# Side-chain changes in a minibinder for a Streptomyces deoxyxylulose-5-phosphate synthase

The surface that the binder covers centers on an exposed target strand, flanked by loops rich in arginine and proline. The target is deoxyxylulose-5-phosphate synthase from Streptomyces, possibly a single domain of it, and the binder has 66 residues. All structures here are modeled, and every effect on binding is a prediction drawn from them rather than a measurement.

Target sequence: MPGIRSTHFVCPPCRTALKRPVGQPGPPPPCAHCGHPMTDAGPQLAVPPRRDADGWAALAAVLEAGLRFPAIGCEADGPGYRPRTMREVKERRTAAHRTGRPVAEMLATRDPWDEDGPAHPPS

Starting binder: QVQYVEKDGITYTYKLVNADEESKKEFDELFEKYKDNGYDDSFFEDLDEFIERTAEKGIDVQYIPD

This is the structural model for those sequences.
């Protein structure tokens, strides 16, 4: 299969992104704005617009939990569900608290209250 | 050096950082090549090759959706 050739490095505090070749050795690039090492978020990230403060906050929360946006392997859906707003993040943090499940697991859950998801549907 | 791609109703801004004159020319030529035919999978393959070359030179390709 043709491989994904570029990935996204991001700096959420500065709301910046750049593209680099996948698998490039060496340290991550520094953010041109603040100088801190950028985070390799993965090839399948839909980078939020710079003005979308809510979207960038949600991305920061996703990355902080250890989730990434890897290339599509054998599955059609790319990295799977990731929250794109802080409302989605907060809802899943609440679900994690109620169920005792890890926040990272809940952040990757498309419907945290669904019968296929955690044991505590609110509806 | 700044270029724009519209795809699926979203405008994406690509910006070079620390680019030399050769890379700026290649960047502009890349986007001009696809201006009339659209920014399809072939464009993104060429963009990825450009990114590989600029990464070797320490040139960053910023990516800003609007």
């Amino acid at each position: 299969m043709p491989g994904i050739r570029s990935t996204h490095f991001v700096c959420p505090p500065c709301r910046t992104a750049l593209k680099r070749p996948v698998g490039q050795p060496g340290p991550p690039p520094p953010c041109a704005h603040c100088g801190h090492p950028m985070t390799d978020a993965g090839p399948q990230l839909a980078v939020p617009p710079r003005r979308d403060a809510d979207g960038w906050a949600a991305l920061a929360a996703v990355l902080e939990a250890g989730l990434r946006f890897p290339a599509i392997g054998c599955e059609a859906d790319g990295p799977g569900y990731r929250p794109r707003t802080m409302r989605e993040v907060k809802e899943r943090r609440t679900a994690a608290h109620r169920t005792g499940r890890p926040v990272a697991e809940m952040l990757a859950t498309r419907d945290p209250w669904d019968e296929d998801g955690p044991a505590h549907p609110p509806s | 050096q700044v270029q724009y791609v519209e795809k699926d109703g979203i405008t994406y801004t690509y910006k070079l950082v620390n680019a030399d004159e050769e890379s700026k020319k290649e960047f502009d030529e890349l986007f001009e090549k696809y201006k009339d035919n659209g920014y399809d999978d072939s464009f993104f393959e060429d963009l990825d090759e450009f990114i590989e070359r600029t990464a070797e030179k320490g040139i960053d390709v910023q990516y800003i959706p609007d």

Binder strand 3 pairs with the target strand, V61 hydrogen-bonding to the backbone of target K19 and Y63 to that of target A17. Binder helix 2 lies over target R5 and P21. Each mutant is made from, and compared with, the best design so far, called the incumbent. All changes are in the binder.

## Helix 2 and the end of strand 3

E52->Q alters a helix 2 glutamate that forms a salt bridge with target R5 and rests against target P21. The variant is predicted to bind about as well and is not kept. Q52 loses the salt bridge and only grazes P21. This charge may be dispensable because binder E49 also pairs with R5.

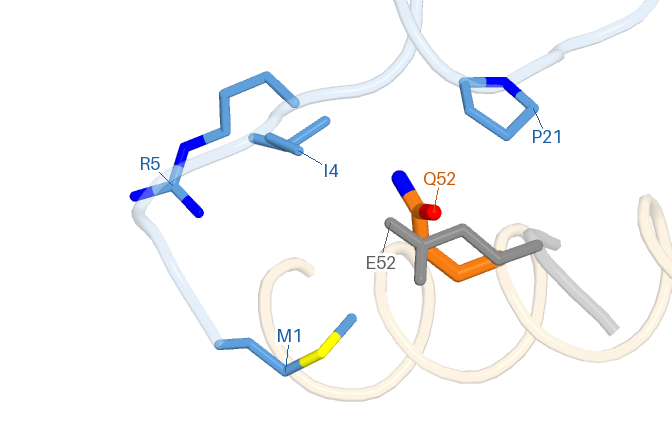
E52->Q near target M1, I4, R5 and P21, with the old side chain gray, the new one orange and target residues blue. Each close-up shows one of several predicted models, with close polar atoms joined by dashes; the discussion ignores those that don't recur across predictions.

D48->N/I51->N/A55->H changes three helix 2 residues. D48 touches target R5 and hydrogen-bonds to target S6, I51 lies against target K19, R20 and P21, and A55 meets P21. The computed effect is strongly unfavorable for binding, and the mutant cannot be placed reliably. Lost charge, lost nonpolar surface and crowding at P21 could each contribute.

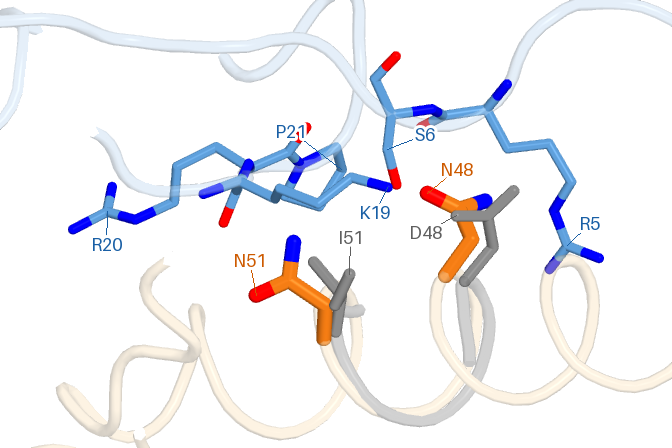
I51->N and D48->N laid onto the incumbent's pose, with target R5, S6, K19, R20 and P21.

P65->I replaces the strand 3 proline that sits against target V47, P48 and P49. Versus the incumbent, this variant is predicted to be the stronger binder, and it takes over. I65 touches V47 and P49 and gains a backbone hydrogen bond with target R50. A beta-branched, nonpolar residue probably suits both the strand conformation and this hydrophobic patch.

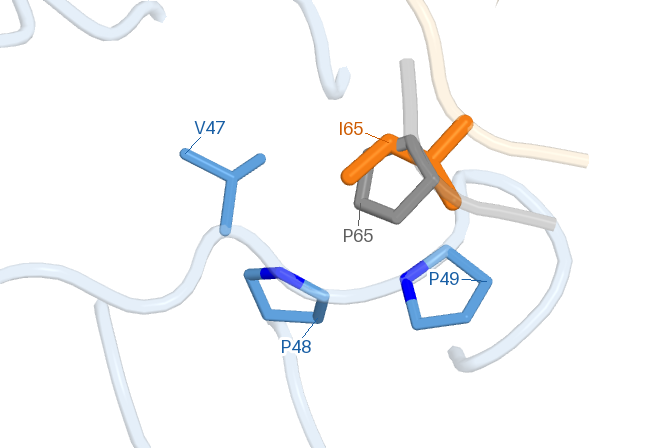
P65->I beside target V47, P48 and P49.

I65->S puts a small polar group in place of the isoleucine covering target V47 and P49. Calculations indicate that it disfavors complex formation, so I65 stays. S65 retains the backbone bond with target R50 and adds a hydrogen bond to the backbone of target P48, but gives up the nonpolar contacts. The added bond apparently does not repay that loss.

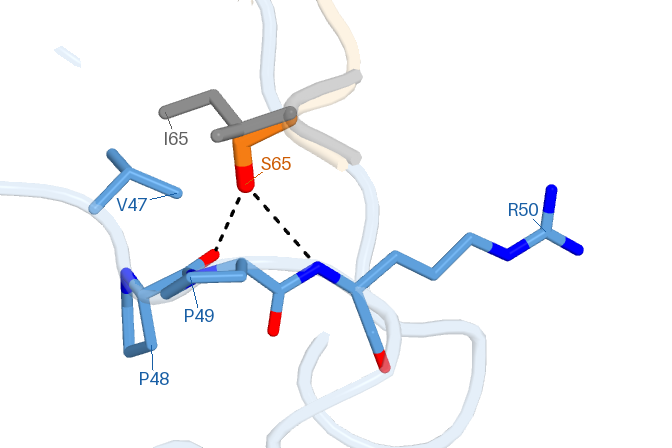
I65->S with target V47, P48, P49 and R50.

Q3->E/E52->D/I65->P combines changes at Q3, a strand 1 residue with no lasting target contact, at E52, which meets target R5 and P21, and at I65, on target V47 and P49. The prediction is a worse binder. E3 stays clear of the target, and D52 keeps its salt bridge but leaves P21. P65 retains the contacts of I65, including the backbone bond with target R50, so that bond alone is unlikely to explain isoleucine's earlier advantage. Restoring proline plausibly contributes to the decline, though it is not isolated here.

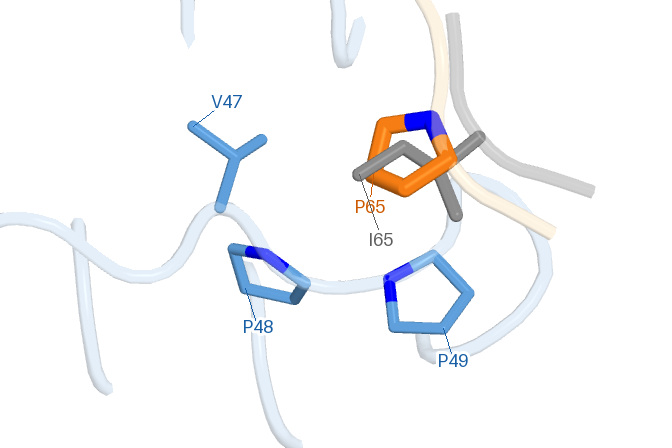
I65->P against target V47, P48 and P49.

E49->R/I51->V/I65->F alters a salt-bridge partner of target R5, the isoleucine over target K19 to P21, and the isoleucine on target V47 and P49. Modeled binding is a regression from the incumbent, and the docking geometry is uncertain. Arginine would bring positive charge beside R5, valine would cover less surface, and phenylalanine may be too large. Their effects cannot be separated.

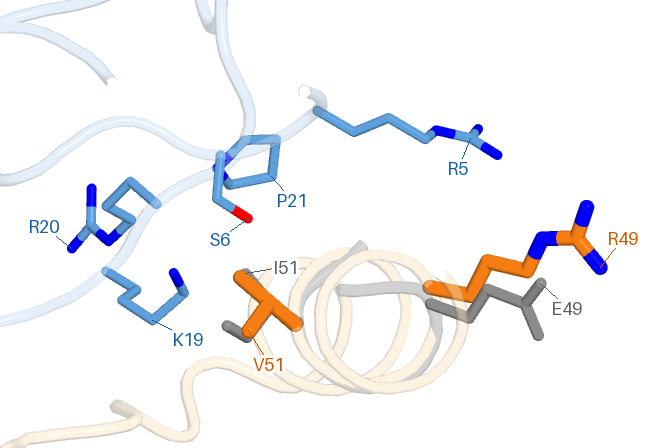
I51->V and E49->R with target R5, S6, K19, R20 and P21.

## The paired strands and the supporting helices

A55->Y/D60->Y/V61->L affects the alanine facing target P21 and two strand 3 residues. D60 touches target L18 and forms a salt bridge with target R20, while V61 pairs with the backbone of target K19. The variant is predicted to bind far worse, and no dependable complex emerges. Tyrosine may not fit where alanine meets P21, and leucine favors strands less than valine does, but no change can be singled out.

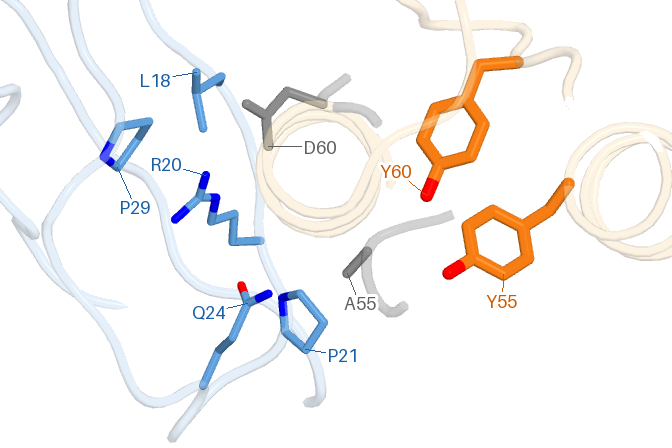
A55->Y and D60->Y superposed on the incumbent's pose, with target L18, R20, P21, Q24 and P29.

D48->Y/I51->F/Y63->T replaces three well-connected residues. In the incumbent, D48 contacts target R5 and S6 and forms a salt bridge with target K19, and I51 covers target K19 to P21. Y63 hydrogen-bonds to target H8 and lies against target A17, L18, K19 and V47. The predicted effect on binding is highly unfavorable, with no trustworthy placement. Threonine probably cannot span the tyrosine's site, and the new aromatic rings may crowd helix 2 against the target.

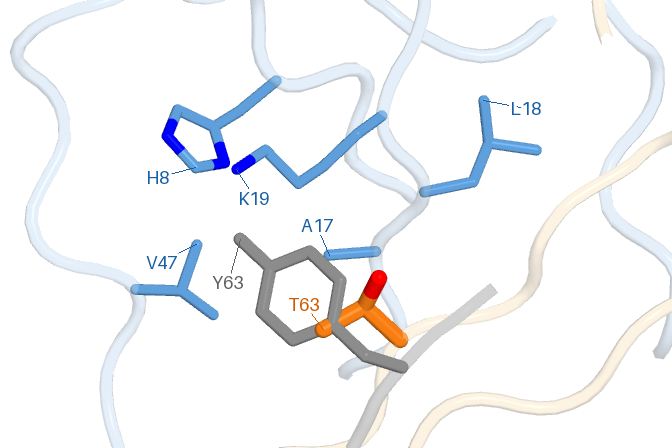
Y63->T laid onto the incumbent's pose, among target H8, A17, L18, K19 and V47.

K24->L changes a helix 1 lysine that has no persistent contact with the target. The variant is computed to bind more strongly than the incumbent and replaces it. L24 also stays off the target, so contacts do not explain the gain. An effect on the binder's own fold is possible.

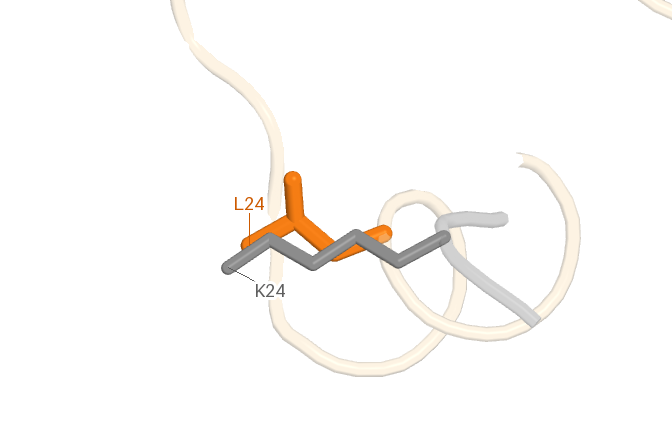
K24->L, with no target residue near enough to be drawn.

E49->D/D60->Y/Q62->Y changes E49, which pairs with target R5, and D60, which meets target L18 and R20. It also changes Q62 in strand 3, which only brushes target T16, A17, L18 and A32. Calculations indicate that the combination favors complex formation, and all three changes are carried forward.

D49 preserves the salt bridge. Y60 trades its predecessor's salt bridge for contact across target L18, R20, P29 and P30. Y62 reaches target L18, C31, A32 and M38 and hydrogen-bonds to the backbone of P30. Broader coverage of this largely nonpolar area is a likely reason, although the credit cannot be divided. Tyrosine at 60 is evidently tolerated, which shifts suspicion in A55->Y/D60->Y/V61->L toward the other changes.

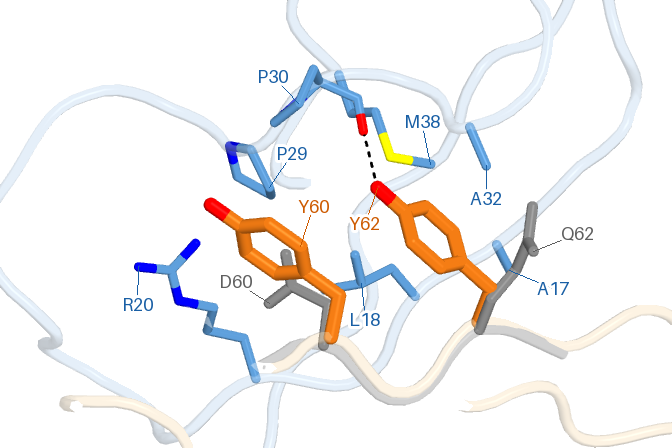
Q62->Y and D60->Y with target A17, L18, R20, P29, P30, A32 and M38.

## Strand 3 and the edges of the interface

L47->P/D49->E/I65->Y alters a helix 2 leucine that skims target K19, the aspartate paired with target R5, and the isoleucine on target V47 and P49. The model predicts a much worse binder, whose position remains unresolved. Proline lacks the amide hydrogen needed within a helix and may distort helix 2, while tyrosine may overfill position 65. Glutamate at 49 is a less likely cause, since earlier incumbents carry it.

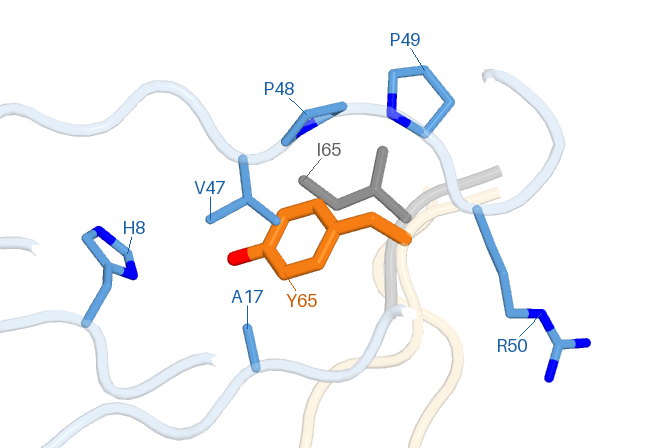
I65->Y near target H8, A17, V47, P48, P49 and R50.

A55->L/E56->V/I65->K changes the alanine on target P21, the neighboring helix 2 glutamate that grazes target Q24, and again the isoleucine on target V47 and P49. Predicted binding is a large regression from the incumbent, without a well-defined complex. Leucine may crowd P21, valine is a poor helix former, and lysine would put positive charge on a nonpolar patch near target R50 and R51.

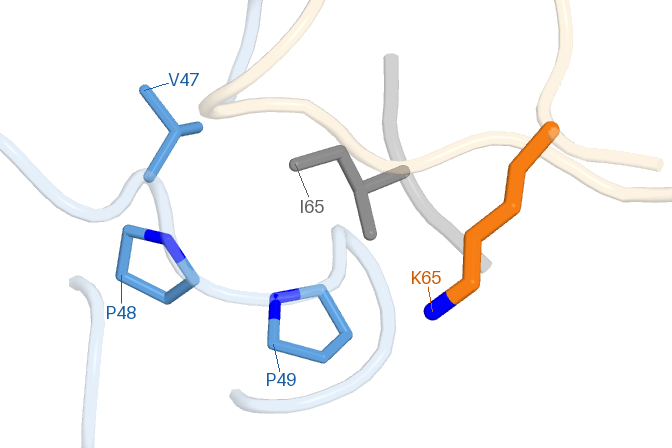
I65->K superposed on the incumbent's pose, beside target V47, P48 and P49.

Y62->I replaces the tyrosine that spans target L18, C31, A32 and M38 and bonds to the backbone of target P30. The variant is predicted to bind far worse and is set aside. I62 touches only L18, and binder Y60 loses its contact with P30. In this background, the tyrosine seems to help hold the binder against that loop.

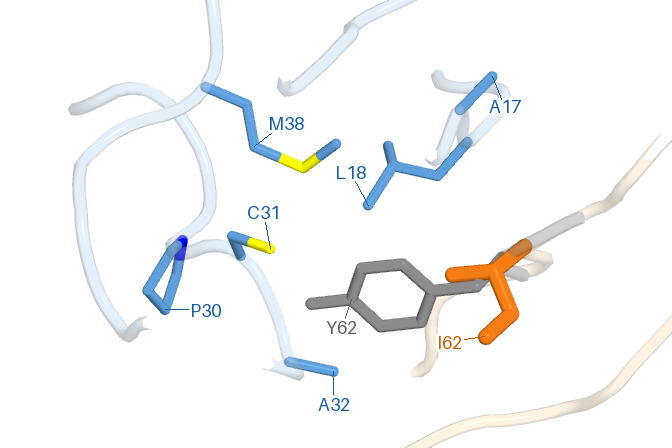
Y62->I with target A17, L18, P30, C31, A32 and M38.

E45->S alters a helix 2 residue whose backbone hydrogen-bonds to target R5. The computed effect is roughly neutral for binding, and E45 stays. S45 keeps that bond and adds another to R5. As with E52->Q, adjusting one polar contact around this arginine seems to matter little.

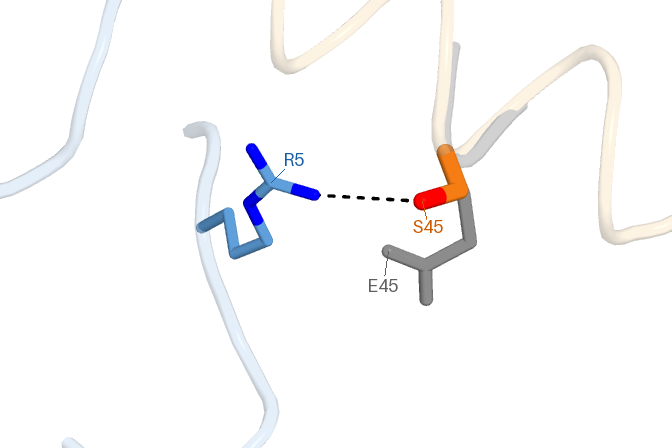
E45->S beside target R5.

A55->I/Y62->F/I65->F changes the alanine on target P21, the tyrosine bonded to target P30, and the isoleucine on target V47 and P49. Versus the incumbent, this variant is expected to be much the weaker binder, and it finds no reliable seat on the target. F62 lacks the tyrosine hydroxyl, while positions 55 and 65 both gain bulk. Such enlargements recur in poorly scoring mutants, but always alongside other changes.

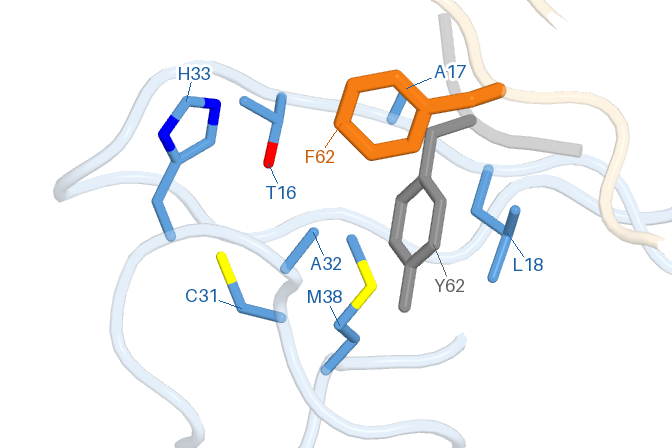
Y62->F with target T16, A17, L18, C31, A32, H33 and M38.

Y62->V/I65->V/D66->N alters the tyrosine spanning target L18 and the P30 loop, the isoleucine on target V47 and P49, and the terminal aspartate, which lightly touches target P49 and R51. Calculations indicate that the combination favors complex formation, and it becomes the incumbent.

V62 touches only target L18. V65 covers V47, P48 and P49 while keeping the backbone bond with target R50, and the backbone of N66 hydrogen-bonds to R51. Binder V17, in strand 2, newly contacts target A32. These gains may offset the loss of tyrosine, but the contacts do not fully explain why valine is accommodated at 62 when isoleucine alone fares so poorly.

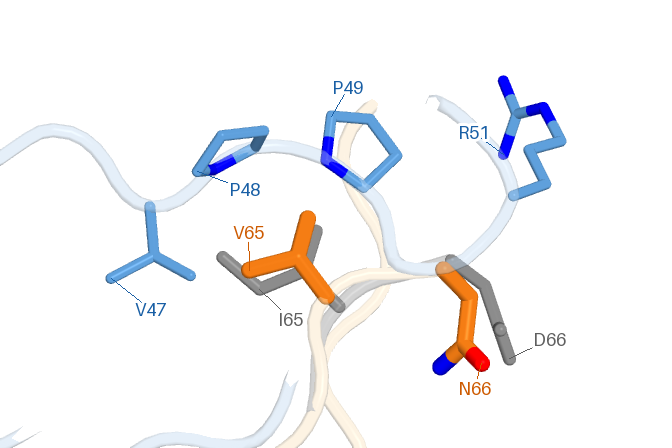
I65->V and D66->N with target V47, P48, P49 and R51.

## The interface as a whole

The best design carries K24->L/E49->D/D60->Y/Q62->V/P65->V/D66->N relative to the start. It is predicted to bind far better than the starting design, and its interface is modeled with confidence.

Final binder: QVQYVEKDGITYTYKLVNADEESLKEFDELFEKYKDNGYDDSFFEDLDDFIERTAEKGIYVVYIVN

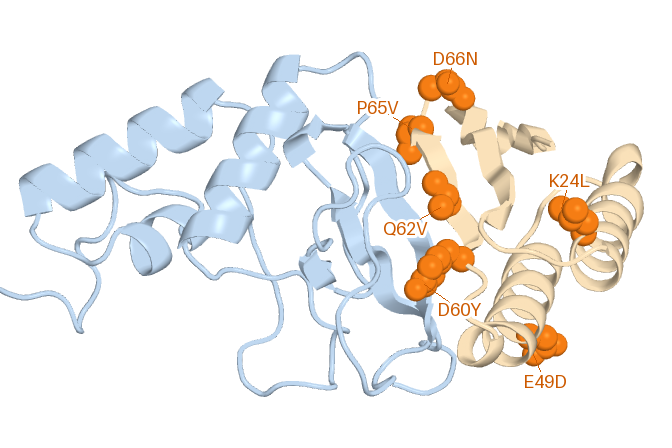
The final complex, with the target pale blue, the binder pale orange and side chains that differ from the start shown as orange spheres.

The predictions favor a binder strand that pairs with target A17 and K19 through positions 63 and 61 and continues to target R50. Along it, they favor Y63 against target H8 and V47, and Y60 across target L18, R20, P29 and P30, though neither is tested alone. Position 65 is best served by valine or isoleucine on target V47 to P49. Position 62 depends on context: tyrosine is preferred to isoleucine, yet valine serves when accompanied by V65 and N66. Away from the interface, leucine is favored over lysine at binder position 24.

On helix 2, the favored designs keep acidic residues at 48 and 49 near target R5, with D48 also reaching target K19, isoleucine at 51 over target K19 to P21, and alanine at 55 against P21. The charges at 45 and 52 each appear dispensable. The clearest changes to avoid are serine or proline at 65 and a lone isoleucine substitution at 62. Combined mutants argue more tentatively against bulk at 55, aromatic or positive residues at 65, positive charge facing target R5, and proline within helix 2.